Client: The target is a DUF429 domain-containing protein from Accumulibacter sp.: MSGELVVGIDPGLSGAIAALNREGAIVALADTPVLHVAGSRRVLSLAALSHLLRGIDPSRALLERQSARPGEGVVSSFTTGRGFGELLGVLAALGIPHDDILPQSWRRIIGLPPGSDKDASRLLAIRSWPEARQDLKLAKHHGRAEALLIAEVARRRHFIGDRVPLRVLPARLLTGNASCDMTPGNASDIRATCTAHTGCEAHGIPRCGICKPCASKADAPT

The starting nanobody, numbered sequentially along its chain, is: QVQLVESGGGLVQPGGSLRLSCAASGSFRTILYMGWYRQAPGEQRESVASMNLSGRAYYADSVKGRFTISRDNAKNTVALQMNSLKPEDTAVYYCHAQALSIIRGGQYWGQGTQVTVSS

Consultant: All structures and outcomes here are computed predictions, with nothing measured in a lab.

Client: Would L53N+I102R help or hurt the predicted interaction?

Consultant: Hurt, badly. In the starting binder, CDR2's Leu53 rests against target Val27, Gly55 and Ile56, with a backbone hydrogen bond to Gly55, while CDR3's Ile102 has no consistent partner. The mutant cannot be placed reliably. Polar asparagine may suit that greasy patch poorly, but the two mutations cannot be separated.

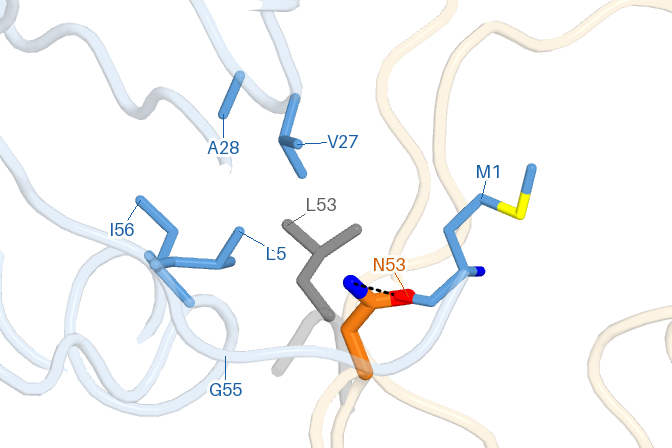
L53N near target Val27, Gly55 and Ile56, with the old side chain gray, the new one orange and target residues blue. In every panel, a dashed line is a polar contact in that particular model; the text goes by what most predictions agree on, which may be fewer bonds.

Client: Which direction does predicted binding move with L100W?

Consultant: Sharply upward. In CDR3, Leu100 touches only target Leu52, whereas tryptophan also reaches Ala30 and Ala48. Its broad ring probably covers nonpolar surface that leucine leaves bare. This mutant becomes the baseline.

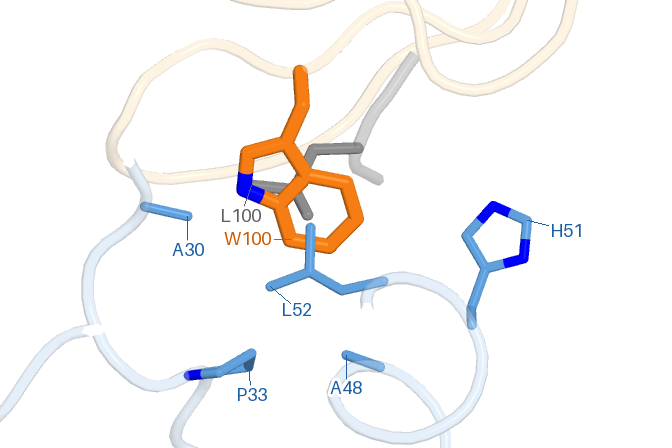
L100W with target Ala30, Ala48 and Leu52.

Client: Hypothetically, would S54D+I103L make the modelled binding worse or better?

Consultant: Far worse. Binder Ser54, in CDR2, hydrogen-bonds to target Asp57, and CDR3's Ile103 only grazes target Asp31. No dependable pose emerges for the mutant. Repulsion between the new aspartate and Asp57 is plausible, though I103L may contribute.

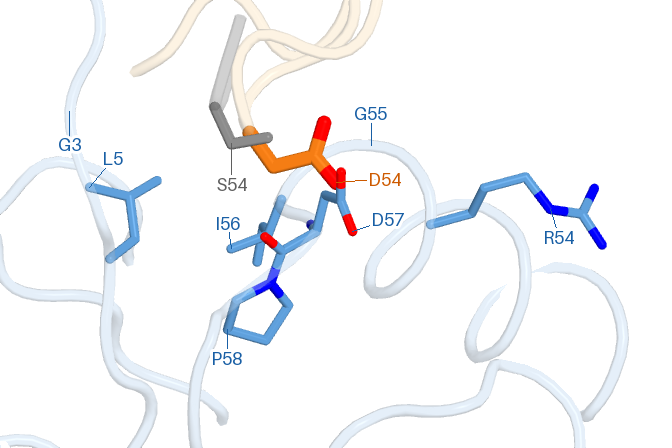
S54D, laid onto the earlier design's pose, near target Leu5, Ile56 and Asp57.

Client: Is Q98L expected to help or hurt?

Consultant: Hurt. CDR3's Gln98 hydrogen-bonds to His51 on a target helix. Leucine still touches the histidine but has no polar group to make that bond. The binder shifts, and its Leu32 loses target Leu52. The glutamine's amide may help hold it in position.

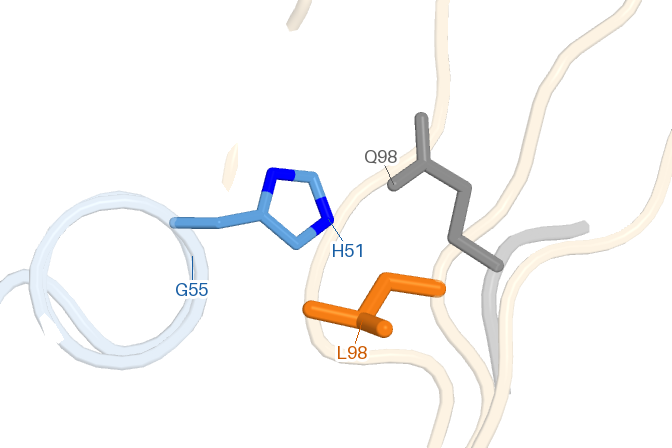
Q98L with target His51 and Gly55.

Client: Where does predicted binding go with G55I+I103L?

Consultant: Downward. The binder's own Gly55, in CDR2, makes a backbone hydrogen bond to target Ser2; isoleucine loses it and merely brushes Gly3. Leu103 skims target Asp31, as Ile103 does, and now Arg144 too. A branched side chain may restrict a turn that glycine allows, but neither mutation is isolated.

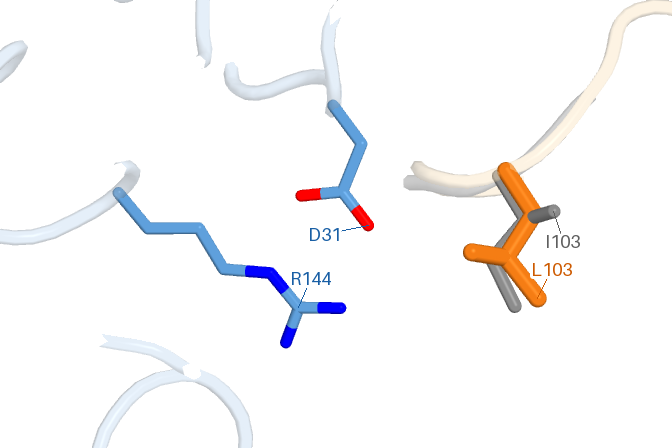
I103L with target Asp31 and Arg144.

Client: Would R29D+I102R leave the modelled binding worse or better?

Consultant: Much worse. CDR1's Arg29 forms a salt bridge with target Asp135, and aspartate there finds no lasting partner. In this baseline, binder Ile102 lies against target Leu29, Ala30, Asp135 and Arg144, and its backbone bonds to Asp31. Arg102 takes over the bridge to Asp135 and touches Gln134, but gives up the rest as the pose moves. The replacement bridge apparently cannot cover the combined losses.

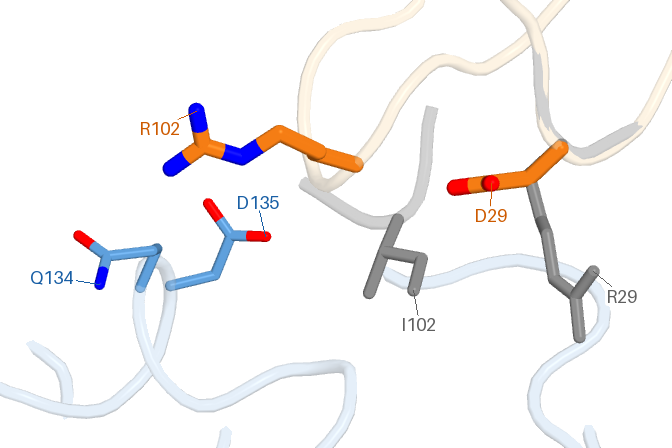
R29D+I102R near target Gln134 and Asp135, with the old binder laid onto the new pose.

Client: Does S54K+R56K help or hurt in the predictions?

Consultant: It hurts. Both CDR2 residues engage target Asp57, Ser54 by a hydrogen bond and Arg56 by a salt bridge. Lys54 bonds instead to Asp57's backbone and to target Ser59, while Lys56 hardly reaches Asp57. The binder shifts, taking Leu53 off target Val27. Extra positive charge evidently isn't enough; the geometry of the pairing probably matters.

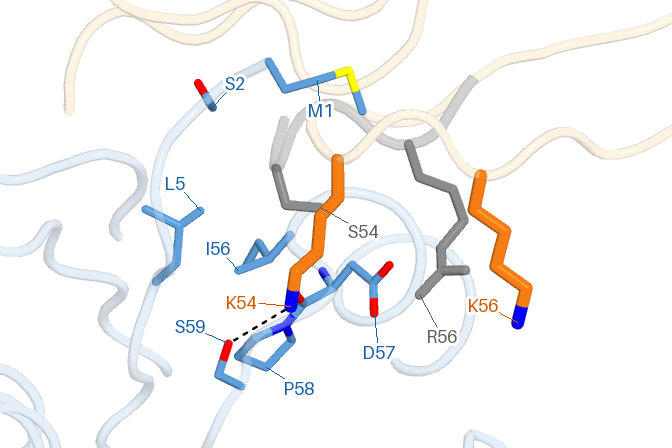
S54K+R56K with target Ile56, Asp57 and Ser59.

Client: Which way is binding expected to move with L32N+Y33W?

Consultant: Steeply downward. In CDR1, Leu32 contacts target Leu52 and Gly55, and asparagine keeps only Gly55. Trp33 retains tyrosine's contacts with target His51 and Gly55, adding Arg54 and a bond to His51's backbone. Yet the pose changes, and binder Asn52 loses its hydrogen bond to target Asp57. Lost hydrophobic contact, added bulk or both could be responsible.

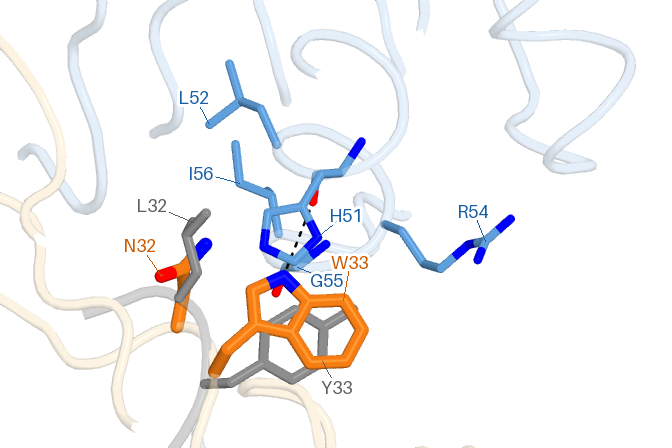
L32N+Y33W with target His51, Leu52, Arg54 and Gly55.

Client: Would T30M make predicted binding worse or better?

Consultant: Better. CDR1's Thr30 touches target Ala28 and hydrogen-bonds to Val27's backbone. Methionine gives up that bond, keeps Ala28 and extends to Leu52, while binder Arg29 gains a bond to the backbone of target Leu29. A longer, flexible nonpolar chain seems to suit this surface between strand and helix. The baseline now carries T30M+L100W.

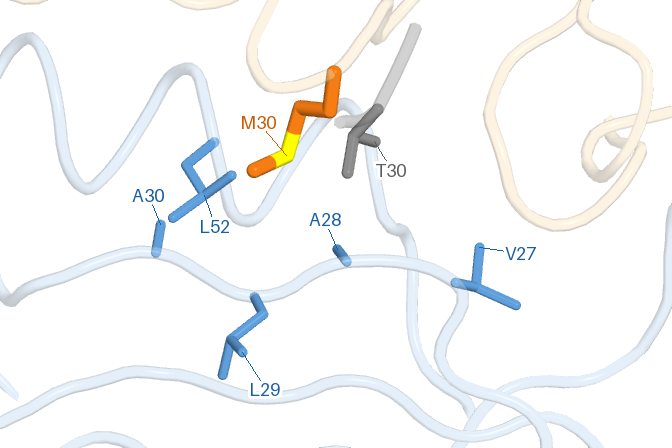
T30M with target Val27, Ala28 and Leu52.

Client: Would L53N on its own help or hurt the modelled interaction?

Consultant: Hurt. Leucine's packing against target Val27, Gly55 and Ile56 dwindles to glancing contacts with Leu5, Gly55 and Ile56, and the backbone bond to Gly55 disappears. As the binder moves, its Met30 leaves target Ala28 and Leu52 for Val27. With the mutation isolated, the case for a hydrophobic residue here is stronger.

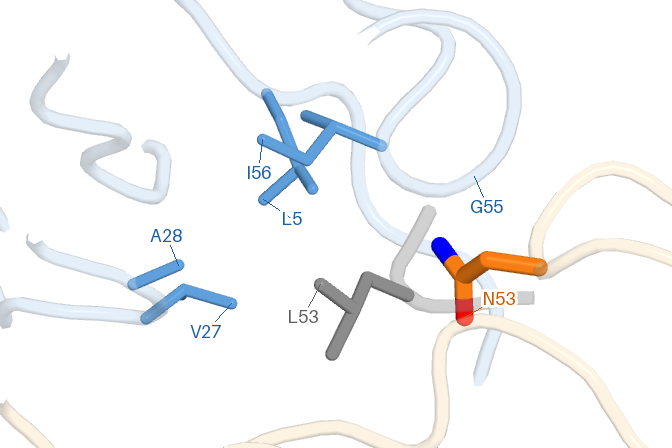
L53N with target Leu5, Val27, Gly55 and Ile56.

Client: Which direction does S101D take predicted binding?

Consultant: Nowhere; it stays about flat. Neither serine nor aspartate at this CDR3 position keeps in contact with the target, which may be why the charge is tolerated. Elsewhere, binder Ile102 gains target Leu29 and Ala30 while Met30 loses target Leu52, with no clear net effect. The baseline keeps Ser101.

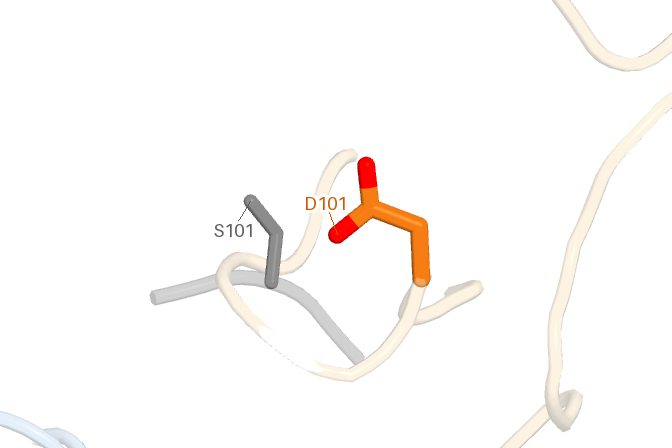
S101D, with the old binder laid onto the new pose and no target residue close enough to draw.

Client: Hypothetically, would S54G+G105A worsen or improve the computed binding?

Consultant: Improve it. Binder Ser54 touches target Leu5 and bonds to Asp57 and to Gly3's backbone. Glycine trades these for a backbone hydrogen bond with target Ile56. The pose adjusts, bringing binder Leu32 onto Ile56 and Tyr33 onto target His51, although Met30 leaves Leu52. Glycine may let CDR2 settle against the helix. CDR3's position 105 has no regular contact either way, but alanine could act indirectly, so the credit stays with the pair. Both join the baseline.

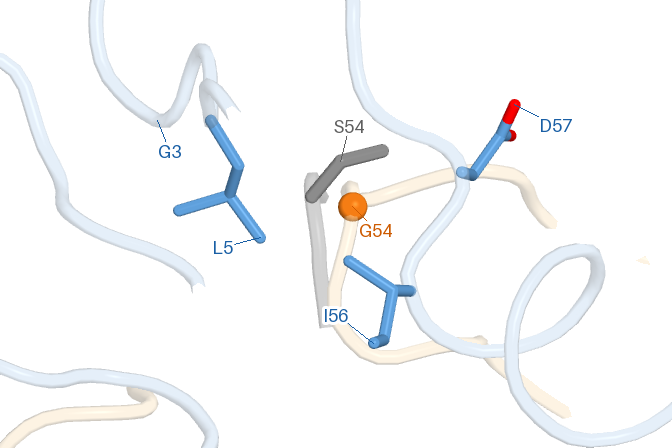
S54G with target Gly3, Leu5, Ile56 and Asp57.

Client: Is Q98F predicted to help or hurt?

Consultant: Hurt, severely. Phenylalanine keeps touching target His51 but loses glutamine's hydrogen bond, and binder Leu32 comes away from target His51 and Ile56. Leucine loses the same bond, so both mutants suggest that nonpolar contact is no substitute for it.

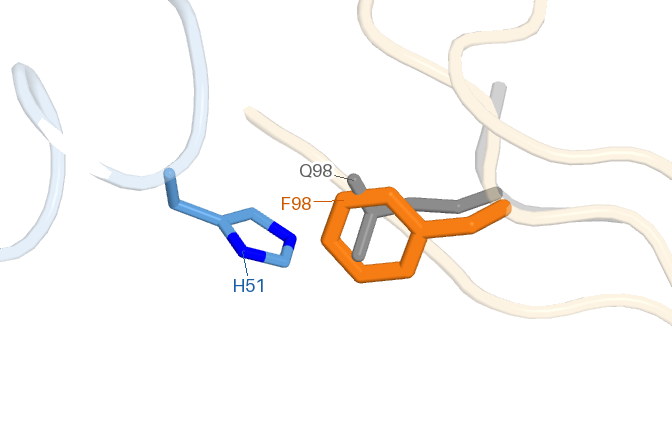
Q98F with target His51.

Client: Where does modelled binding go with Y33M+N52S?

Consultant: Far downward. Replacing CDR1's Tyr33 with methionine keeps target Gly55 but exchanges His51 for Arg54. In CDR2, Ser52 preserves asparagine's hydrogen bond to target Asp57, yet loses Gly55 and the bond to Arg54's backbone. The missing ring and the shorter polar chain could each loosen the hold on the helix. The baseline stands.

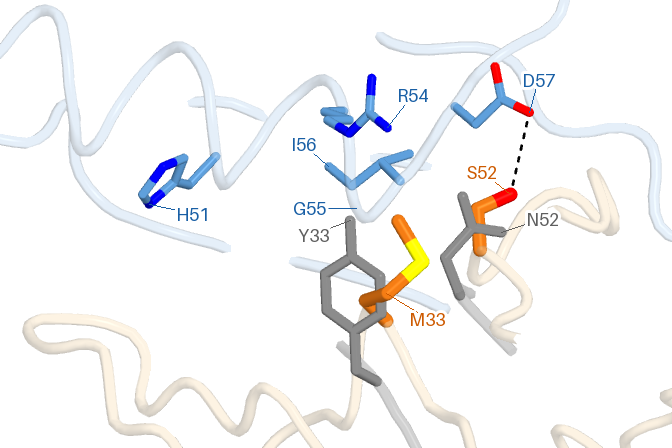
Y33M+N52S with target His51, Arg54, Gly55 and Asp57.

Client: Which design comes out best overall?

Consultant: T30M+S54G+L100W+G105A, which has a confidently modelled interface and is predicted to bind far better than the starting nanobody: QVQLVESGGGLVQPGGSLRLSCAASGSFRMILYMGWYRQAPGEQRESVASMNLGGRAYYADSVKGRFTISRDNAKNTVALQMNSLKPEDTAVYYCHAQAWSIIRAGQYWGQGTQVTVSS

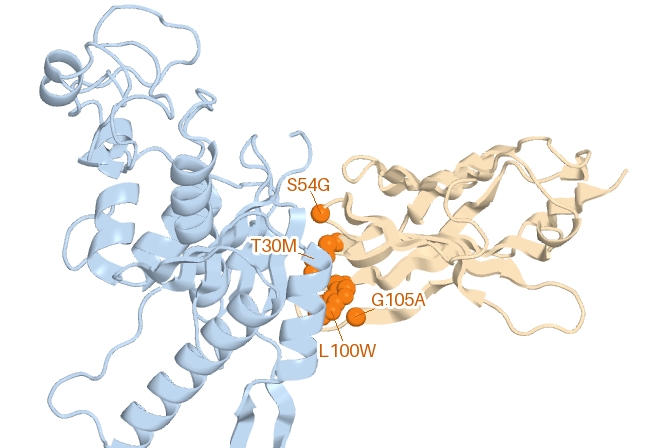
The whole final complex, with the target pale blue, the binder pale orange and side chains that differ from the start as orange spheres.

Client: What does this target want from a binder?

Consultant: The predictions favor hydrophobic cover across the target's Val27 to Ala30 strand and His51 to Ile56 helix. On the binder, that means large Trp100 on target Leu52, flexible Met30 on Ala28, and Leu53 on Val27 and Ile56, each supported by a single mutation. Binder Leu32 and Tyr33 line the helix, and Ile102 lies along the strand, bonding backbone to backbone with target Asp31, though those three are changed only in pairs.

The favored polar contacts are specific: binder Gln98 hydrogen-bonds to target His51, Asn52 and Arg56 hold target Asp57, and Arg29 pairs with target Asp135. Glycine suits binder position 54, at least alongside Ala105, and position 101 tolerates aspartate.

The predictions argue most directly against asparagine at binder position 53 and nonpolar replacements for Gln98. With less certainty, because the mutations come in pairs, they also disfavor charge at 54 or 102, bulk at 55, polarity at 32, and replacing Arg29, Tyr33, Asn52 or Arg56.